# Designing a minibinder for the subtilase family AB5 toxin binding subunit

The target is the binding subunit of a subtilase family AB5 toxin from Escherichia.

Target sequence: MKVWSALFLFMLVFTSPAKAEWTGDKTEGMYSEVMINKIHTGQFNSSPYFCLEAEQSEDKTIKACLLRNDSKWHPSFDTLYLQTMYFYTTGERIRLYYEPNVWSNEDFKKSLTSNALVGYSTCKEEACFGPRREKDK

Starting binder sequence: DEVERFVRRMKRAIRRFAEENGLDRDLEIEASGVDEDGNFTITVTASSALAIVSLADYVEANDDDEDEPFAVAHIDLERKNGRPTLDITYERRR

Modelled complex:
């Protein structure tokens, strides 16, 4: 356990320098200036998943999830989980990237969401480092 | 009973972890009753999100003891009335 956890963090550190590639997928969206208010972790078909809820304003929230074994974002699962916990800790407002209509299981999407978490940026609105999506909001 | 003993052990472990790591010492820790599926929840409320996140990581990292009668089913972090809150839901280990 402790050794496995340490190896996991070590692997994440070594993957951090990897060059991010812009995908530009028009089905992906983003929410700017959101704060992570809720994190849920669990198991789905014996595989880990997590979800977050983030708030842009009192009446504007976004939910997104990642499933370790059923996502094209699988290689980034552990990194995105760490970032989600980190941003929950700091409470800072961030940019969140998502893809809608990814999770198709009816019970899962009804109780949680069909949105997949794609990534984050610490971009402040005017001087953004990161891609823009057509479906911002 | 078995749940009550487990809850007492977990409450003590959580407080010890927080103390040893210099985290929020004013933790409010409550346990739910056992629901119809045999599940129960331990709820930790703290003054800092760092404490809640550190506790979540601790609980997840230590959820591999096959001799323990209960395992973590899911974990929920949120803010209730502006206060960081951690819900750990346990189920009977298979």
């Amino acid at each position: 356990m402790k050794v496995w956890s340490a190896l996991f963090l070590f692997m994440l550190v070594f993957t951090s320098p990897a060059k991010a590639e812009w995908t530009g997928d028009k089905t992906e969206g983003m929410y700017s200036e959101v704060m992570i208010n809720k994190i849920h972790t669990g198991q789905f078909n014996s595989s880990p998943y997590f979800c977050l809820e983030a708030e842009q304003s009192e009446d504007k929230t976004i939910k997104a999830c990642l499933l370790r074994n059923d996502s094209k974002w699988h290689p980034s699962f552990d990194t995105l989980y760490l970032q989600t916990m980190y941003f929950y800790t700091t409470g800072e407002r961030i940019r969140l990237y998502y893809e809608p209509n990814v999770w198709s299981n009816e019970d899962f999407k009804k109780s949680l969401t069909s949105n997949a978490l794609v990534g984050y940026s610490t971009c402040k609105e005017e001087a953004c480092f990161g891609p823009r999506r057509e479906k911002d909001k | 009973d078995e749940v009550e003993r487990f809850v007492r052990r977990m409450k003590r472990a959580i407080r010890r972890f927080a103390e040893e790591n210099g985290l929020d010492r004013d933790l409010e820790i409550e346990a739910s009753g056992v629901d119809e599926d045999g599940n129960f929840t331990i709820t930790v409320t703290a003054s800092s999100a760092l404490a809640i996140v550190s506790l979540a990581d601790y609980v997840e990292a230590n959820d591999d003891d096959e001799d323990e009668p209960f395992a973590v089913a899911h974990i929920d972090l949120e803010r209730k009335n502006g206060r960081p809150t951690l819900d750990i839901t346990y189920e009977r280990r298979r």

All structures and binding effects described here come from computation, not measurement.

## Helix 2 and strand 3 of the binder

The first mutant, L50->F, changes a leucine in binder helix 2 that rests against target T89. It is built from the starting design, which serves as the current lead, and is predicted to bind neither more strongly nor more weakly. Phenylalanine meets the same threonine, so the ring appears to add little. Leucine stays.

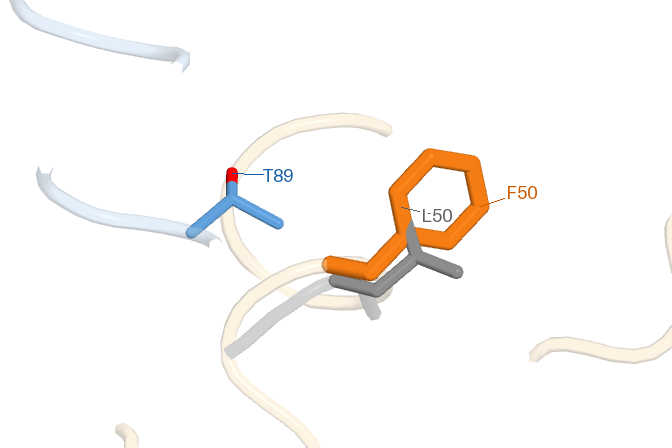
L50->F beside target T89, with the old side chain in gray, the new one in orange and the target in blue. Each close-up shows one of several predicted models, with close polar atoms joined by dashes; the text counts only contacts that most of the models share.

I52->V shortens a helix 2 side chain that only grazes target Y88. Compared with the current lead, it is predicted to preserve affinity. Valine grazes Y88 too, suggesting that the missing methyl group contributes little, and the change is not kept.

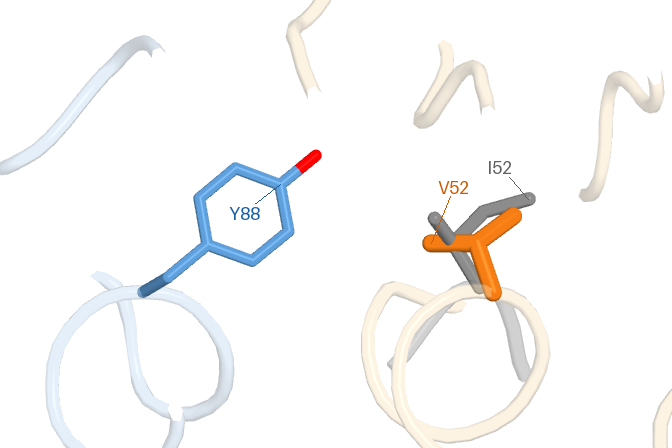
I52->V with target Y88.

V53->P replaces a helix 2 valine nestled against target M85 and Y88. With this change, the modelled hold on the target loosens. Proline keeps the M85 contact but loses Y88. Binder A49 also loses its contacts with target Y88 and T89, and binder E60 its hydrogen bond to target Y81. Proline cannot donate a backbone hydrogen bond, so a distorted helix may explain why the losses spread.

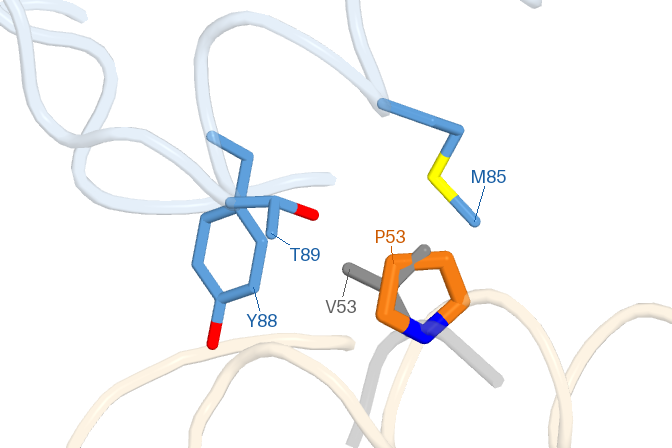
V53->P with target M85, Y88 and T89.

I75->V lies in strand 3, where the isoleucine's backbone hydrogen-bonds to the backbone of target T41. The prediction places it level with the current lead. Valine keeps that bond, as is reasonable for another branched residue suited to strands, and the lead is unchanged.

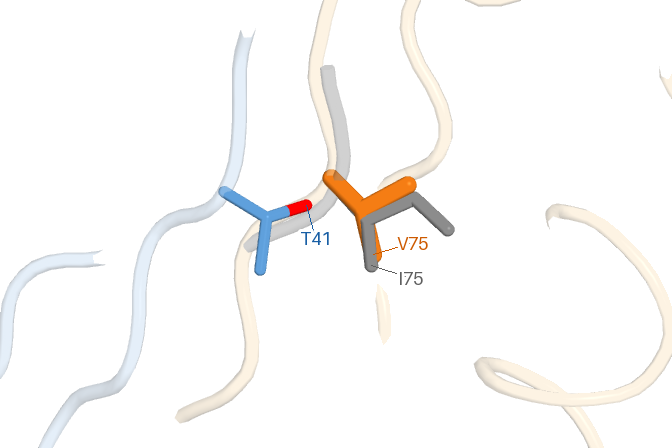
I75->V with target T41.

N62->E puts a negative charge at a helix 2 position with no lasting target contact. Of the current lead and this mutant, neither is predicted to be the better binder. Glutamate finds no steady partner either, which probably explains the indifference.

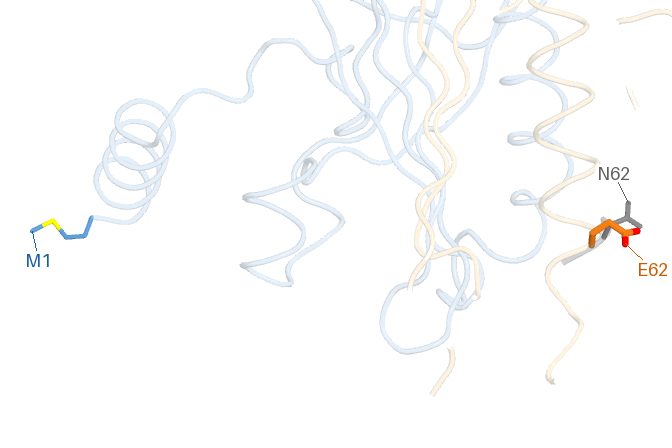
N62->E with target M1.

L50->Y offers a ring with a hydroxyl where the helix 2 leucine meets target T89. No effect on affinity is expected. Tyrosine lies against T89 without adding a hydrogen bond to the target. Leucine, phenylalanine and tyrosine all seem to supply enough surface for this contact.

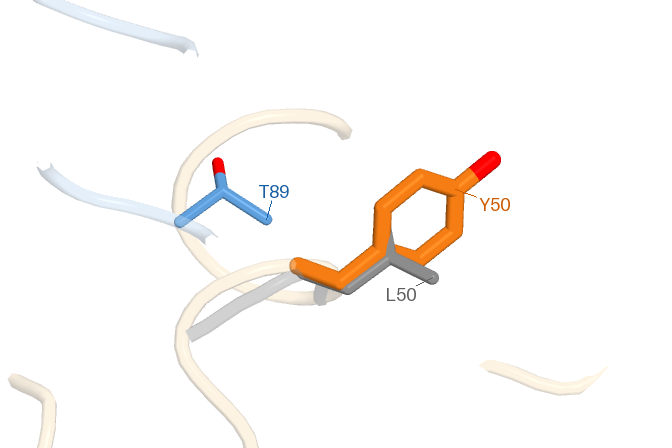
L50->Y with target T89.

A49->S adds a hydroxyl to the helix 2 alanine that sits against target Y88 and T89. Built from the current lead, the mutant is computed to be neither stronger nor weaker. Serine retains both contacts, probably because it is small enough for the same space. Alanine stays.

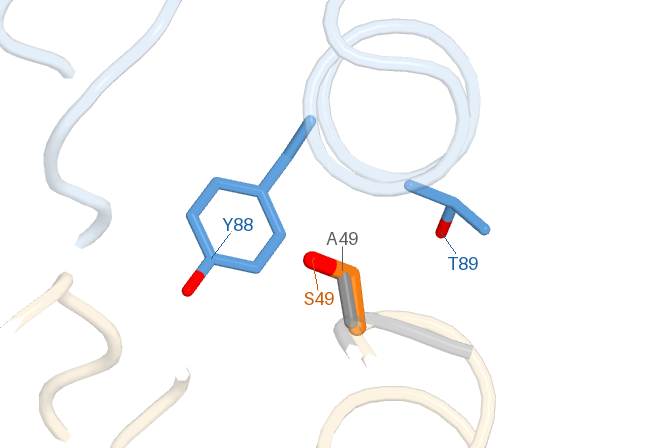
A49->S with target Y88 and T89.

A73->D introduces an acid in strand 3, where alanine lightly brushes target T41, G42 and Q43. It is predicted to preserve the affinity of the current lead. Aspartate skims only G42 and Q43, apparently too peripheral for its charge to matter.

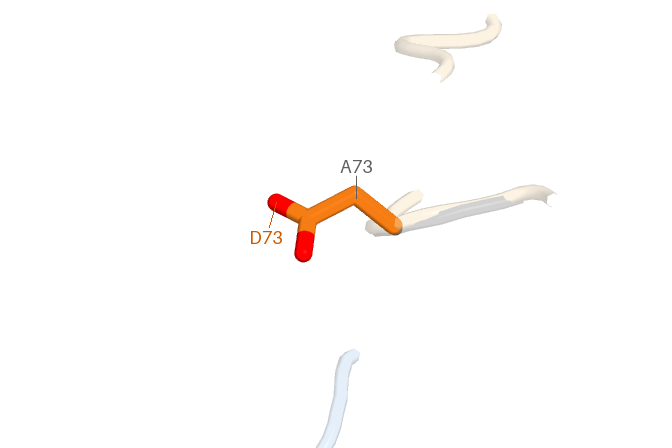
A73->D, with no target residue near enough to draw.

A73->V replaces the same lightly engaged alanine with a branched, nonpolar residue. The modelled hold on the target is essentially unchanged. Valine has only a glancing contact with target G42. Neither charge nor modest bulk seems to gain anything here, and neither change is kept.

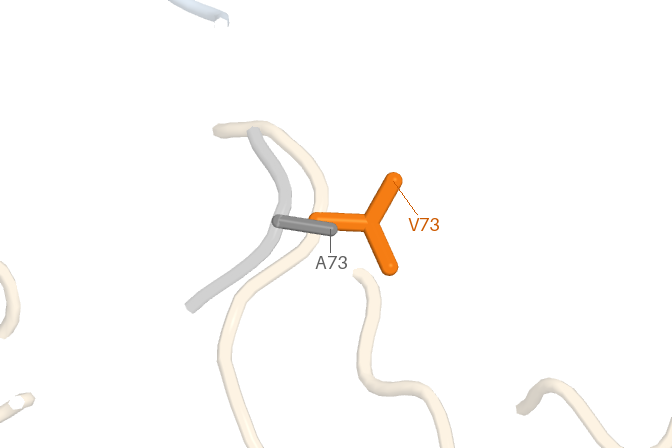
A73->V, with no target residue within drawing range.

## Around target Y81, M85 and Y88

E60->K reverses the charge of a helix 2 glutamate that hydrogen-bonds to target Y81. The calculation puts it on a par with the current lead. Lysine only brushes target T41 and Y81, but binder D57 now bonds to Y81. This neighbour, about a helical turn away, may compensate for the lost bond. Glutamate stays.

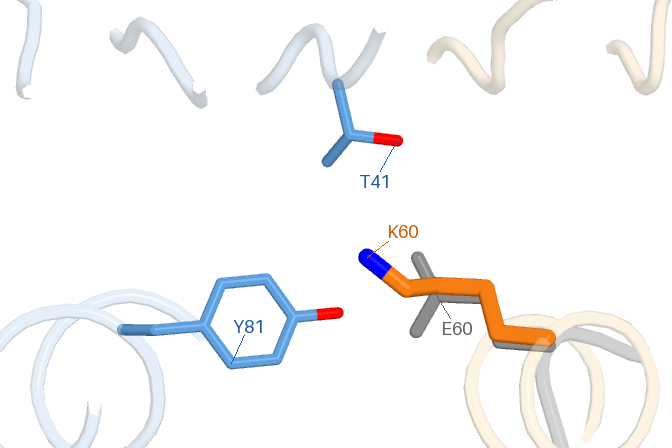
E60->K with target T41 and Y81.

V53->M puts a long, flexible side chain where the helix 2 valine meets target M85 and Y88. Of the two designs, the better predicted binder is the current lead. Methionine touches M85 but loses Y88, just as proline does. Because methionine is comfortable in helices, the shared loss suggests that valine's compact fit against both residues matters.

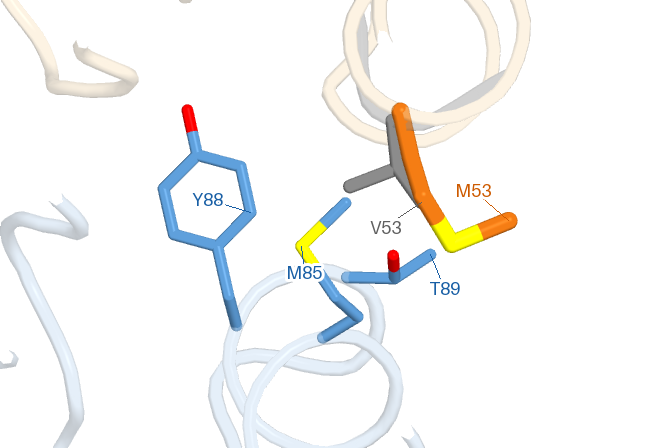
V53->M with target M85, Y88 and T89.

## Along the paired strands

I75->F places an aromatic ring at the strand 3 position whose backbone pairs with target T41. The expected effect on affinity is negligible. The pairing persists, while phenylalanine leans on T41 and adds further hydrogen bonding to it through the binder backbone. The contacts do not explain why this brings no gain, and the change is not kept.

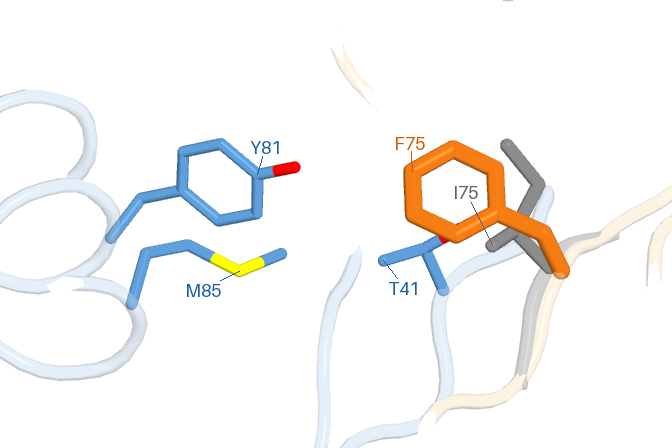
I75->F with target T41, Y81 and M85.

R79->M removes a strand 3 arginine that lies against target Y88 and hydrogen-bonds to its backbone. Made from the current lead, this mutant is predicted to be the weaker binder. Methionine makes only faint contact with target N37 and Y88. It lacks arginine's hydrogen-bond donors, and that polar anchor may be what holds the long side chain against the tyrosine.

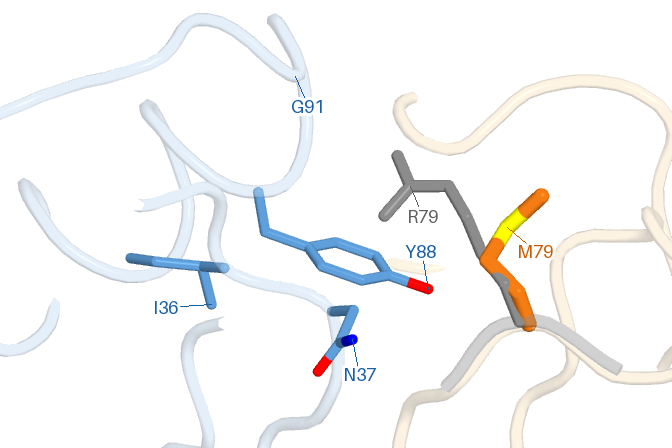
R79->M with target I36, N37, Y88 and G91.

I75->K brings a long, positively charged side chain to the strand 3 position paired with the backbone of target T41. It is predicted to enhance affinity, and the mutant becomes the current lead. Lysine keeps the pairing and adds a side-chain hydrogen bond to T41. Isoleucine, valine and phenylalanine cannot make this bond, so it is a plausible source of the gain. Target Y81 also switches its hydrogen bond from binder E60 to D57.

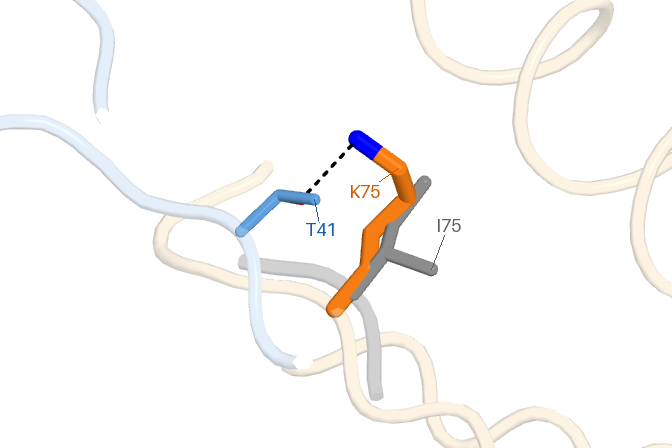
I75->K with target T41.

## The target's helical face and the adjoining strand

L50->F is now made in the lead carrying K75, where the helix 2 leucine still rests on target T89. The predicted hold on the target stays about the same. Phenylalanine again keeps the T89 contact. A salt bridge between binder E78 and target K38 disappears, apparently at little net cost. Leucine stays.

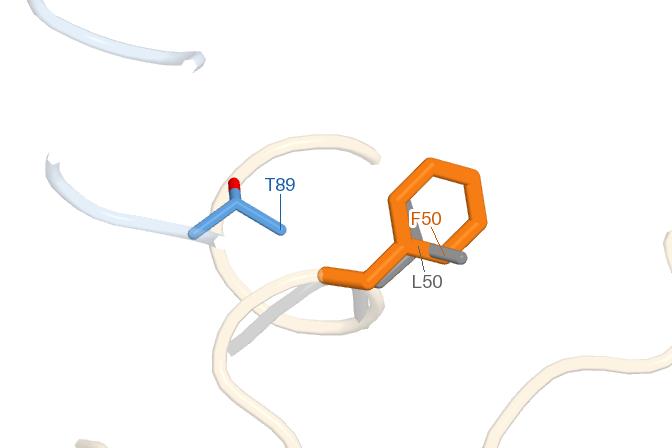
L50->F shown with target T89.

D57->F replaces the helix 2 aspartate that now hydrogen-bonds to target Y81. The prediction places it above the current lead, so F57 is carried forward with K75. The ring settles against target Y81, L82 and M85, while binder E60 regains its hydrogen bond to Y81 and also presses against it. The likely benefit is that phenylalanine covers a largely nonpolar patch while the tyrosine keeps a polar partner.

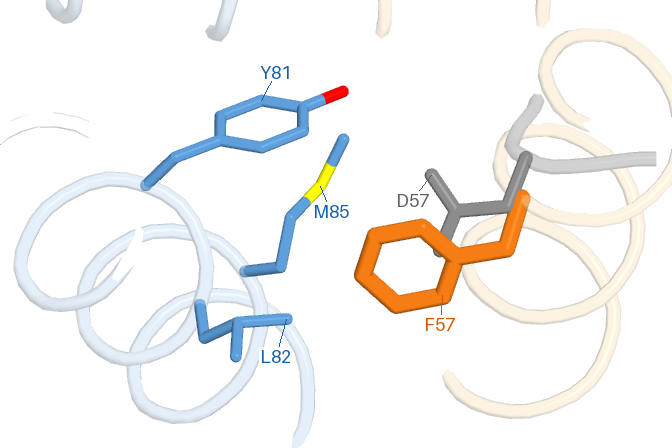
D57->F with target Y81, L82 and M85.

H74->S shrinks a strand 3 histidine that lies against target H40. Between this mutant and the current lead, the prediction favors neither. Serine only skims target H40, T41 and G42, while the backbone of binder K75 gains a hydrogen bond to T41. Either the histidine contact is worth little or the new bond offsets its loss. Histidine stays.

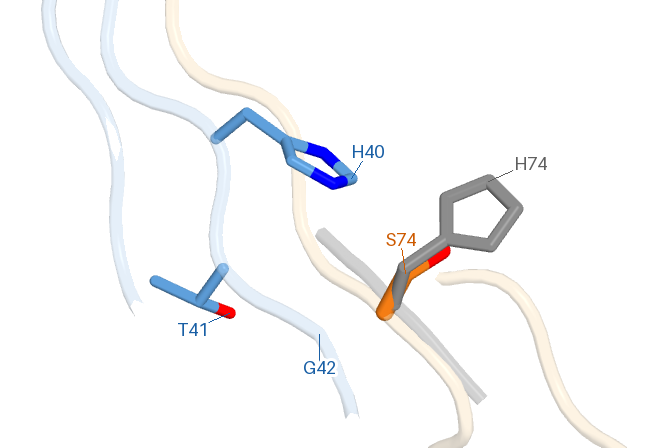
H74->S with target H40, T41 and G42.

P84->H changes a proline in binder strand 4 that scarcely reaches target Y88. The expected effect on affinity is beneficial, and the mutant becomes the current lead. Histidine both rests against Y88 and hydrogen-bonds to it. Binder R79 also gains contact with target M35, a hydrogen bond to the backbone of I36, and backbone pairing with N37. The gain may come from histidine itself, from better seating of strand 3, or from both.

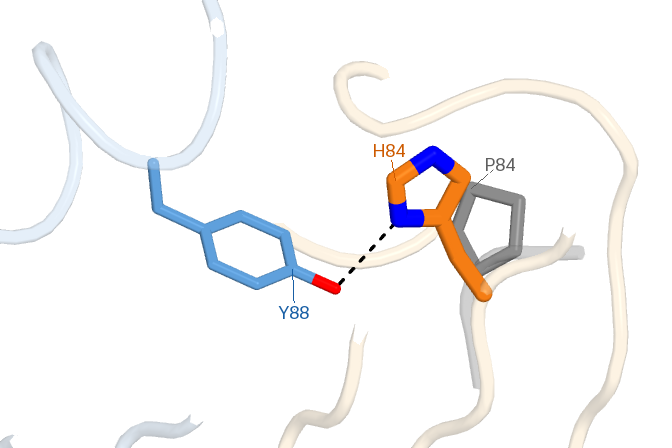
P84->H with target Y88.

## The interface as a whole

The best design overall carries D57->F + I75->K + P84->H. It is predicted to bind far better than the starting design, and its interface is modelled with confidence.

Final binder sequence: DEVERFVRRMKRAIRRFAEENGLDRDLEIEASGVDEDGNFTITVTASSALAIVSLAFYVEANDDDEDEPFAVAHKDLERKNGRHTLDITYERRR

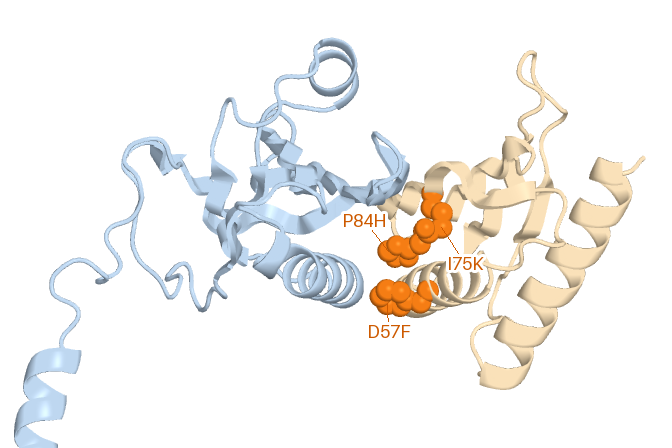
The whole final complex, with the target in pale blue, the binder in pale orange and the side chains that differ from the start as orange spheres.

The predictions favor a binder that covers the target's helical face with well-fitted, mostly nonpolar side chains. Binder position 57 benefits from an aromatic ring over target Y81, L82 and M85, and position 53 from a compact valine against M85 and Y88. Binder L77, never varied here, also meets M85 and Y88. Target Y88 offers polar contacts too, which favor arginine at binder position 79 and histidine at 84.

Along the target strand, the models pair binder positions 75, 77 and 79 with the backbones of T41, I39 and N37. Position 75 does best with lysine, whose side chain also bonds to T41. Binder D76 and E78 meet target H40 and K38, respectively, although neither is tested by substitution.

Binder positions 49, 50, 52, 60, 62, 73 and 74 tolerate the changes tried without predicted gain. What the predictions advise against is proline or methionine at 53 and methionine at 79, each of which gives up close contact with target Y88.